Researcher: The target is a DUF1059 domain-containing protein from Haloferacales: MDRNIVYIGDCLYECGFSVSVGNEDQAVEQLCEHHWDTHRLAIDPLDVSQFLQRRSYHGGRRSTNVSSKGLLS

The starting nanobody, numbered sequentially along its chain, is: EVQLVESGGGQVETGGSLRLSCQASGSTSSIWFTAWFRQRPGKEREFVATIYFSDGKTTYGSSVKGRFTISRDNAKSTVYLQMNSLKPEDTAVYYCYAMSRYGQSWGQGTQVTVSS

Structure prediction before any mutation:
Amino acid sequence: MDRNIVYIGDCLYECGFSVSVGNEDQAVEQLCEHHWDTHRLAIDPLDVSQFLQRRSYHGGRRSTNVSSKGLLS
Amino acid sequence: EVQLVESGGGQVETGGSLRLSCQASGSTSSIWFTAWFRQRPGKEREFVATIYFSDGKTTYGSSVKGRFTISRDNAKSTVYLQMNSLKPEDTAVYYCYAMSRYGQSWGQGTQVTVSS
């Protein structure tokens, strides 16, 4: 589990599926599998990683207190 | 990276069976799921079956459910497609597909021809 970071992502088709987990690879895998299983959409894991919202344990929204991808854009 | 090689295609009569193999190499531990697609003459590629590596769950396209079975041999990094009760409509090039943390990979395809 990455330090105090929660990785949050929603289905691109807004079908109600979302992930909220403490491991980036797990979040990416779950989103890729969901899109494949539910929408037959193959999405690039790198693109999914860039979509993830990263919240720090103290409420950070764009991960400015984290040295990796600090902006969810 | 992941490379995929299909084998097992050929010609078979209606009602017959074939087993396709897809051997993965490279970063095979990074694969999240593997699937089969097919491309019938004059048609777009269509989904046939998926197997998820995390829990072994399988899913199938409606035209093949009950006749085809996807399975995995973890020790050989190989995924299989058992095709039973074959029909002329199953004639296609069959492609292996994998999704890993490094992105998607496709095989070169193997021809299946089902004669009347």
């Amino acid at each position: 589990m990455d330090r105090n970071i929660v990785y949050i992502g929603d289905c691109l088709y807004e079908c109600g599926f979302s992930v909220s987990v403490g491991n980036e690879d797990q979040a990416v895998e779950q989103l890729c599998e969901h899109h494949w299983d539910t929408h037959r959409l193959a999405i690039d894991p790198l693109d999914v990683s860039q979509f993830l919202q990263r919240r720090s344990y103290h409420g950070g929204r764009r991960s400015t207190n984290v040295s990796s991808k600090g902006l969810l854009s | 990276e992941v490379q995929l090689v299909e084998s097992g295609g050929g010609q078979v009569e209606t009602g017959g069976s074939l087993r396709l193999s897809c051997q993965a190499s490279g970063s095979t531990s990074s694969i999240w799921f593997t699937a089969w697609f097919r491309q019938r003459p004059g048609k777009e590629r269509e989904f046939v079956a998926t197997i998820y590596f995390s829990d072994g769950k399988t899913t199938y396209g409606s035209s093949v459910k009950g006749r085809f079975t996807i399975s995995r041999d973890n020790a050989k990094s190989t995924v299989y497609l058992q095709m039973n009760s074959l029909k002329p409509e199953d004639t296609a090039v069959y492609y292996c597909y994998a999704m890993s943390r490094y992105g998607q990979s496709w095989g070169q395809g193997t021809q299946v021809t089902v004669s009347s």

All structures and binding changes here are a model's predictions, not measurements.

The first design swaps T50→S in the binder's CDR2, where threonine hydrogen-bonds to the target's W36 and rests against it. What happens?

Modeller: The calculation strongly disfavors it, and the binder can no longer be placed reliably. Serine keeps the hydroxyl, so the missing methyl probably matters for packing or for aiming that bond.

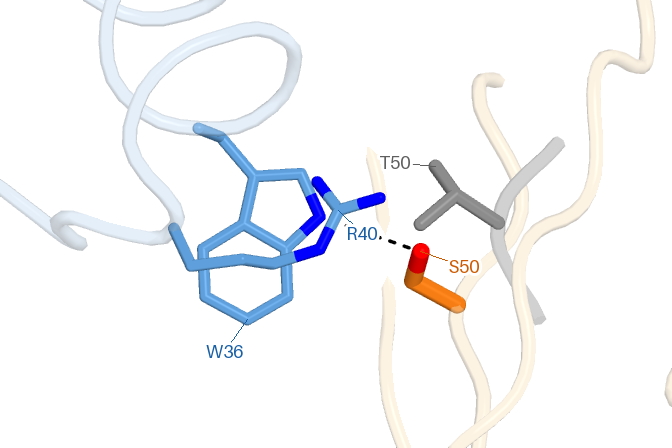
T50→S beside the target's W36 and R40, with the old side chain gray, the new one orange and target residues blue. In every panel, a dashed line is a polar contact in that particular model; the text goes by what most predictions agree on, which may be fewer bonds.

Researcher: What about Y52→N in CDR2 with R101→I in CDR3? The tyrosine lies against the target's E33, W36 and D37 and hydrogen-bonds to D37, while the arginine grazes D25 and P45.

Modeller: That is a large predicted loss, with no dependable pose. Asparagine probably cannot replace the ring's broad surface, though either swap could be responsible.

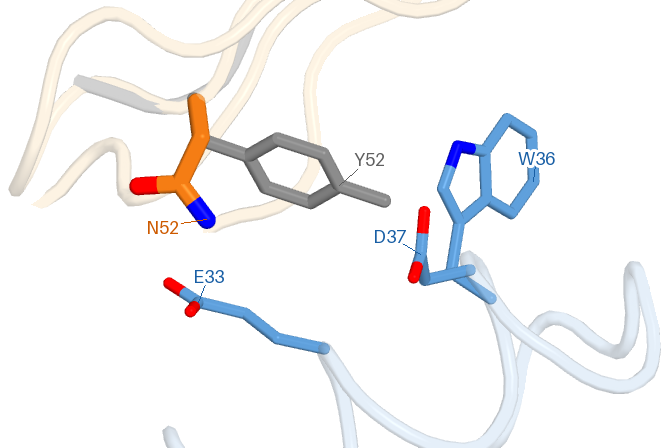
Y52→N overlaid on the parent pose, with target E33, W36 and D37.

Researcher: Suppose we combine S54→N in CDR2 and S100→F in CDR3. The binder's S54 only brushes the target's E29 and E33, and S100 brushes P45.

Modeller: This is expected to be a much weaker binder, of uncertain placement. Such light contacts don't explain it, though added bulk might disturb a loop.

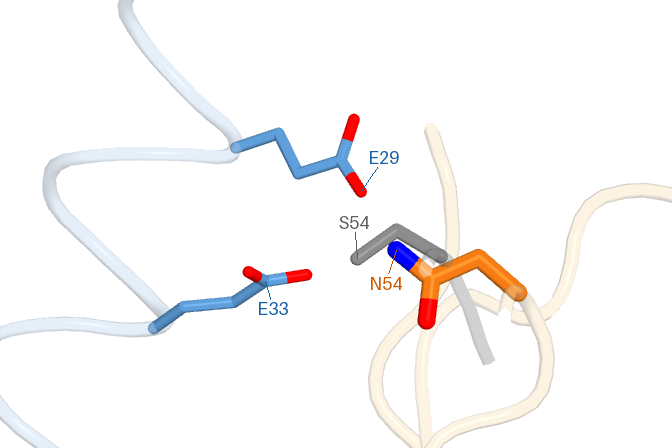
S54→N near target E29 and E33.

Researcher: And A35→F in CDR1 with Y97→F in CDR3? The alanine just reaches the target's W36, and the tyrosine presses against it.

Modeller: The pair is disfavored, and no clear binding arrangement emerges. A ring in place of alanine may crowd the space around W36, but the lost tyrosine hydroxyl could also matter.

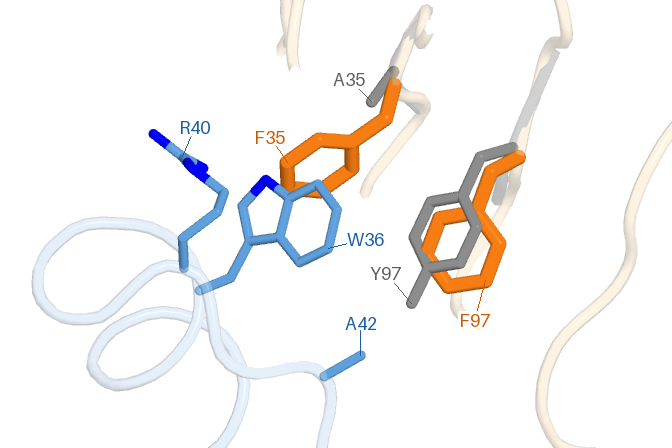
A35→F and Y97→F overlaid on the parent pose, with target W36, R40 and A42.

Researcher: How does W32→M fare alongside Y52→N? The binder's W32, in CDR1, covers the target's V28, E29, C32 and P45, and Y52 meets E33, W36 and D37.

Modeller: Predicted binding falls sharply, and the pose is unresolved. Removing both aromatic side chains probably sacrifices too much packing, although their separate effects are unknown.

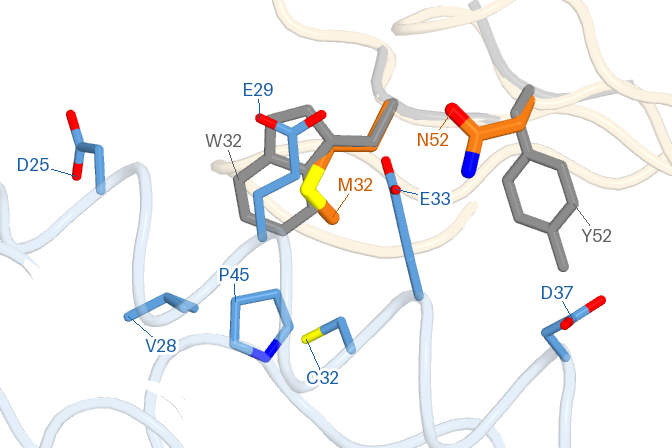
W32→M and Y52→N overlaid on the parent pose, with target residues including C32, E33, D37 and P45.

Researcher: Next come S54→R and M99→F. The serine skims the target's E29 and E33, and the methionine, in CDR3, sits against A42 and P45.

Modeller: This is a predicted gain, and it becomes the parent sequence. R54 leans on E29 and forms a salt bridge with E33, while F99 keeps methionine's contacts and adds C32. A positive charge plausibly suits the acidic helix, and a ring the nonpolar patch nearby, but the credit can't be divided.

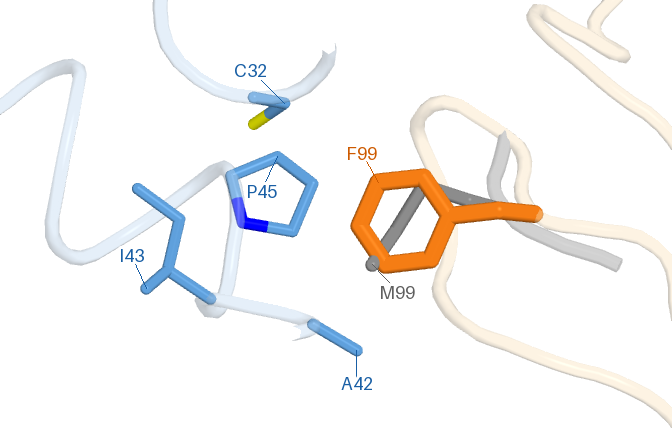
M99→F with target C32, A42, I43 and P45.

Researcher: What of K57→R in CDR2 plus Q104→E in CDR3? The lysine makes a salt bridge with the target's D37, and the glutamine hardly meets A42.

Modeller: The calculation favors them, so both join the parent sequence. R57 keeps the bridge and E104 stays peripheral. Arginine's broad charged tip may fit the aspartate better, but these unchanged contacts don't establish a cause.

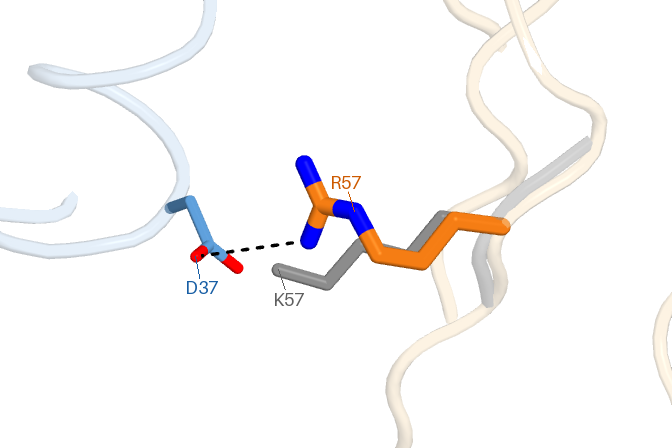
K57→R beside target D37.

Researcher: Now take W32→N with E104→L. The tryptophan spans the target's V28, E29, C32 and P45, whereas the glutamate grazes A42.

Modeller: A far weaker binder is expected, with no trustworthy pose. Trading a large ring for a small polar group seems the likelier cause, though the leucine may contribute.

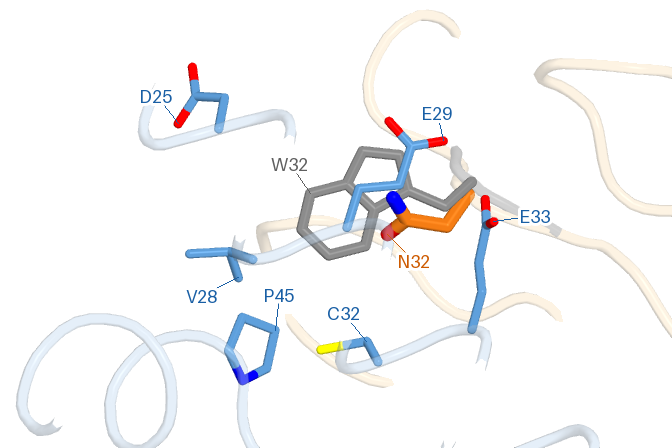
W32→N overlaid on the parent pose, with target residues including V28, E29, C32 and P45.

Researcher: And R54→N with E104→V? The arginine contacts the target's E29 and pairs with E33, and the glutamate lightly touches A42.

Modeller: The predicted loss is large, and the model cannot settle on a complex. Neutral asparagine can't form the salt bridge, a plausible cost. However, this design and the previous one both make position 104 hydrophobic, so that may count too.

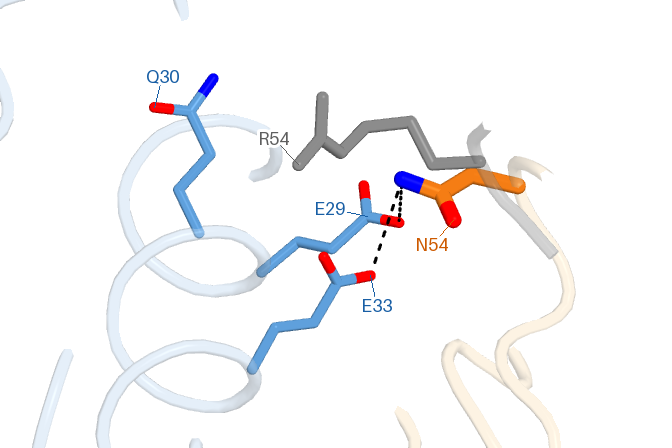
R54→N with target E29, Q30 and E33.

Researcher: Consider Y52→M with T59→L, both in CDR2. Y52 nestles against the target's E33, W36 and D37 and hydrogen-bonds to D37, which T59 scarcely reaches.

Modeller: They are heavily disfavored, leaving the placement in doubt. Methionine offers neither ring nor hydroxyl. Each replacement of Y52 so far comes with a predicted loss, which suggests it matters, although a second swap is always present.

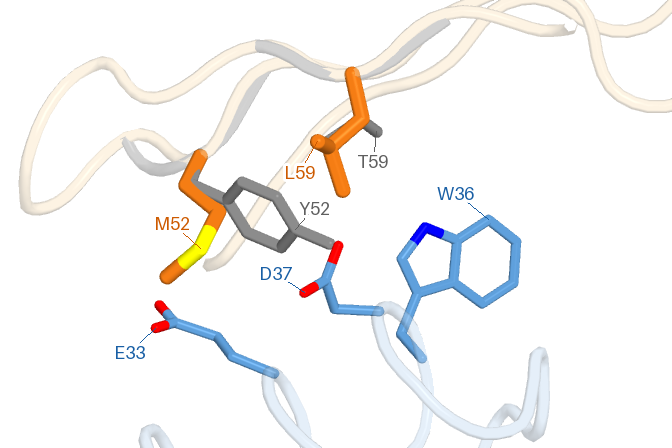
Y52→M and T59→L overlaid on the parent pose, with target E33, W36 and D37.

Researcher: What does R101→W do alone? In the current parent sequence, that arginine forms a salt bridge with the target's D25.

Modeller: It gives a large predicted loss. W101 only grazes P45, and the binder's W32 leaves V28, E29 and C32. R54 gains a salt bridge to E29, R57 gains one to E33, and F99 reaches I43, but these apparently don't make up for the lost D25 pairing and altered packing.

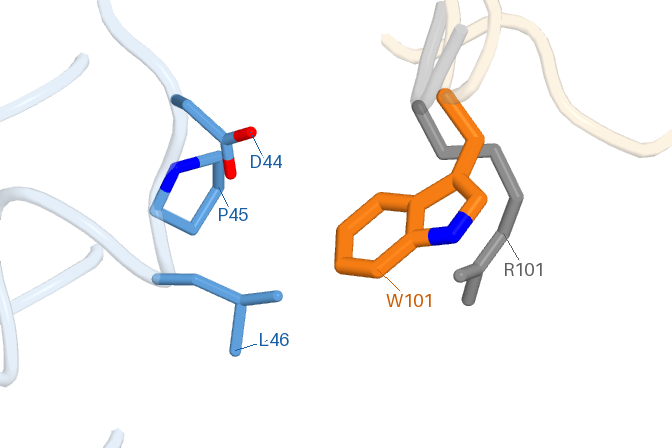
R101→W near target D44, P45 and L46, with the parent overlaid on the new pose.

Researcher: How about R54→S with F99→R? R54 engages the target's E29 and E33, and F99 lies on C32, A42 and P45.

Modeller: Binding is expected to be much weaker, and the pose is unreliable. The design gives up a salt bridge and puts a charge on a nonpolar patch, either of which could be costly.

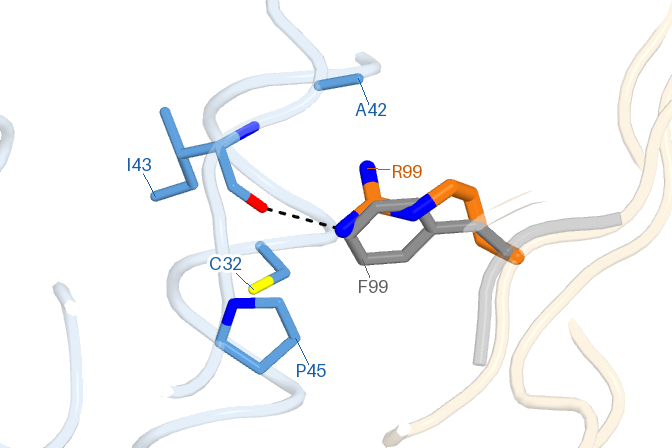
F99→R with target C32, A42, I43 and P45.

Researcher: Then there are W32→Y and F33→I, neighbors in CDR1. W32 covers the target's V28, E29, C32 and P45, and F33 touches E33 and W36.

Modeller: This is expected to be a weaker binder. Y32 loses V28 and I33 loses E33. The binder's E104 moves against A42, but F47 leaves R40, T50 loses its hydrogen bond to W36, and R101 its bridge to D25. The smaller side chains seem to change how the whole binder sits.

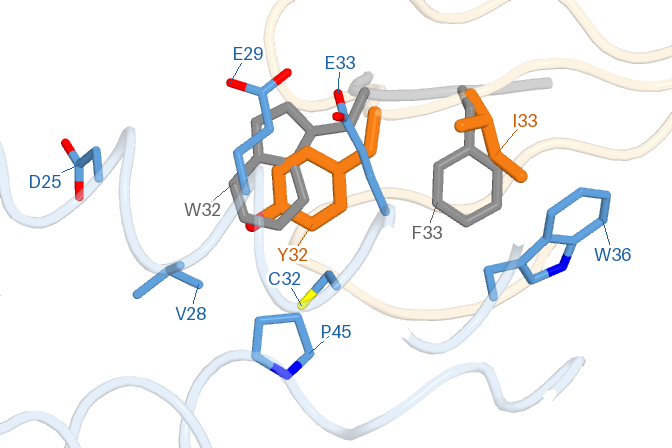
W32→Y and F33→I with target residues including V28, E29, E33 and W36.

Researcher: What about D55→S in CDR2? That aspartate has no steady contact with the target.

Modeller: The calculation favors it, and it enters the parent sequence. S55 hydrogen-bonds to the target's E33, Y52 adds a bond to E33's backbone, and R57 now bridges to E33 too. The binder's W32 shifts from V28, E29 and C32 toward D44. Removing a negative charge probably lets CDR2 settle against the acidic helix.

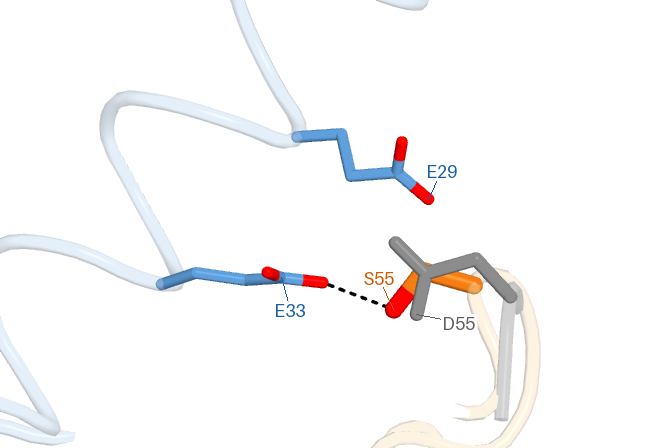
D55→S near target E29 and E33, with the preceding parent overlaid on the new pose.

Researcher: Suppose T50→N comes with S55→G. T50 touches and hydrogen-bonds to the target's W36, and S55 bonds to E33.

Modeller: That brings a steep predicted loss and no convincing pose. Glycine cannot make the side-chain bond and may loosen the loop. Asparagine, like serine earlier, lacks threonine's methyl, so both swaps are suspects.

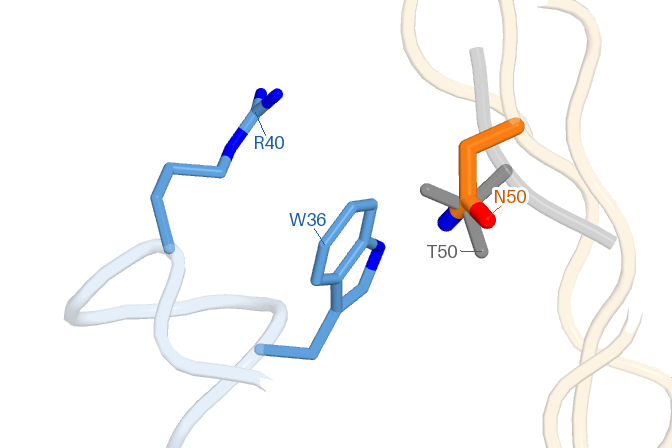
T50→N beside target W36 and R40.

Researcher: And W32→F by itself? The tryptophan now rests on the target's D44 and P45.

Modeller: It is strongly disfavored. F32 keeps P45 and reaches E29 and C32, but leaves D44. Being aromatic seems insufficient here, and tryptophan's larger surface may be what this site needs.

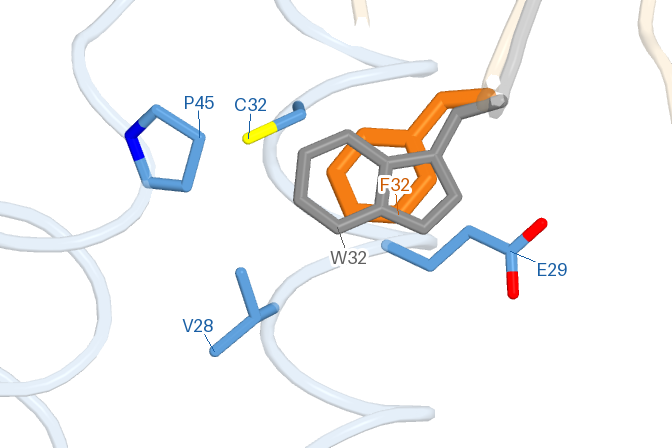
W32→F with target V28, E29, C32 and P45, the parent overlaid on the new pose.

Researcher: What happens with F99→V? In this parent sequence, the ring lies along the target's loop at A42, I43 and D44.

Modeller: A much weaker binder is expected, and its position is unclear. Valine is hydrophobic too, but probably too short to cover that loop.

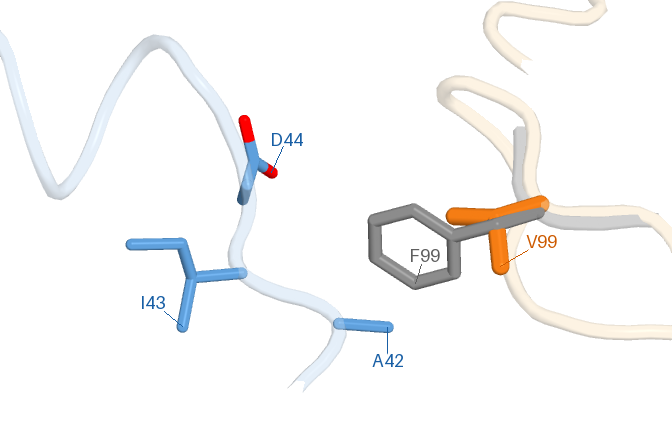
F99→V overlaid on the parent pose, with target A42, I43 and D44.

Researcher: And F99→Q, replacing the same ring against A42, I43 and D44?

Modeller: The predicted loss is again large. Q99 touches A42 and hydrogen-bonds to the backbone of I43, yet that apparently cannot replace the ring's packing. Together with valine, this suggests the position needs both size and nonpolar surface.

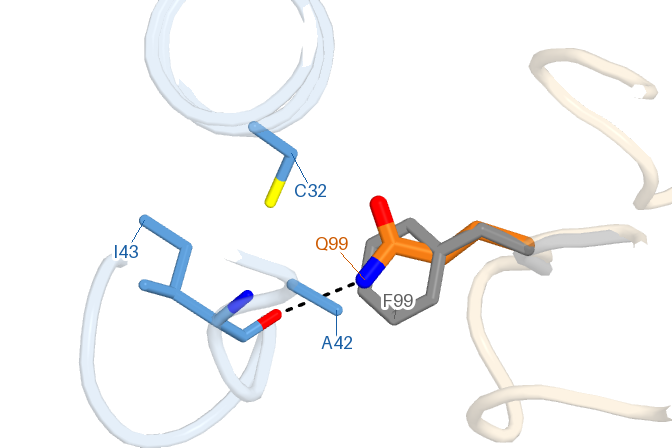
F99→Q with target C32, A42 and I43, the parent overlaid on the new pose.

Researcher: What about W32→F together with R54→Y? W32 sits on the target's D44 and P45, and R54 now only brushes E29.

Modeller: The calculation disfavors this by a wide margin. F32 contacts V28, E29, C32 and P45, and Y54 lies against E29, so touching more residues is no guarantee of a predicted gain. W32→F is already costly alone, leaving tyrosine's effect unclear.

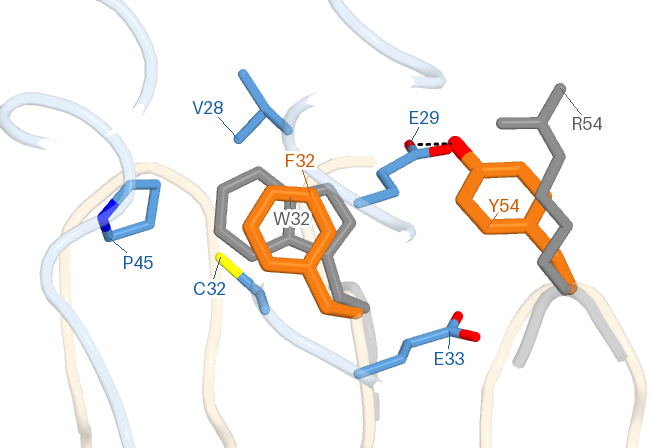
W32→F and R54→Y with target V28, E29, C32, E33 and P45, the parent overlaid on the new pose.

Researcher: Which design comes out best overall?

Modeller: The one carrying S54→R, D55→S, K57→R, M99→F and Q104→E. It has a confidently modelled interface and is expected to be a much stronger binder than the starting nanobody.

Its sequence is: EVQLVESGGGQVETGGSLRLSCQASGSTSSIWFTAWFRQRPGKEREFVATIYFRSGRTTYGSSVKGRFTISRDNAKSTVYLQMNSLKPEDTAVYYCYAFSRYGESWGQGTQVTVSS

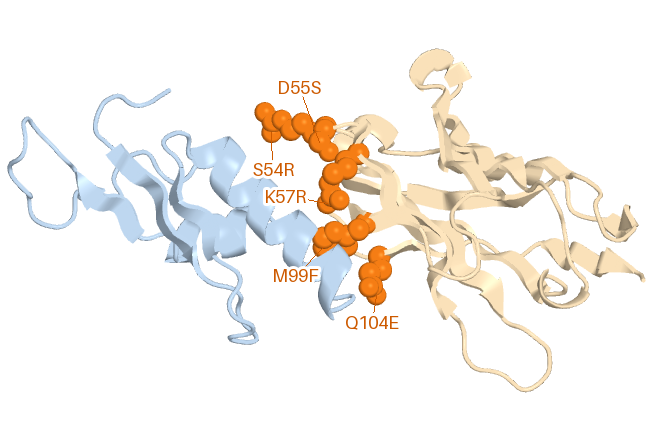
The final complex, with the target pale blue, the binder pale orange and side chains that differ from the start as orange spheres.

Researcher: So what does this target want from a binder?

Modeller: The predictions favor surrounding the target's W36 with the binder's aromatic F33, F37, Y52 and Y97, plus T50, whose methyl and hydroxyl make a combination serine cannot match. The framework's F47 sits alongside, against the target's R40.

At the target's acidic E33 and D37, they favor hydrogen-bond donors and positive charge, supplied by Y52, S55 and R57. R54 and E104 belong to favored designs, but their individual value is unresolved. Along the target's stretch from A42 to P45, large rings do best: tryptophan at binder position 32 and phenylalanine at 99.

The predictions argue against shrinking those rings, making position 99 polar, putting aspartate at 55 near the acidic helix, or replacing R101 with tryptophan. Even conservative swaps at the main contacts can carry a large predicted cost.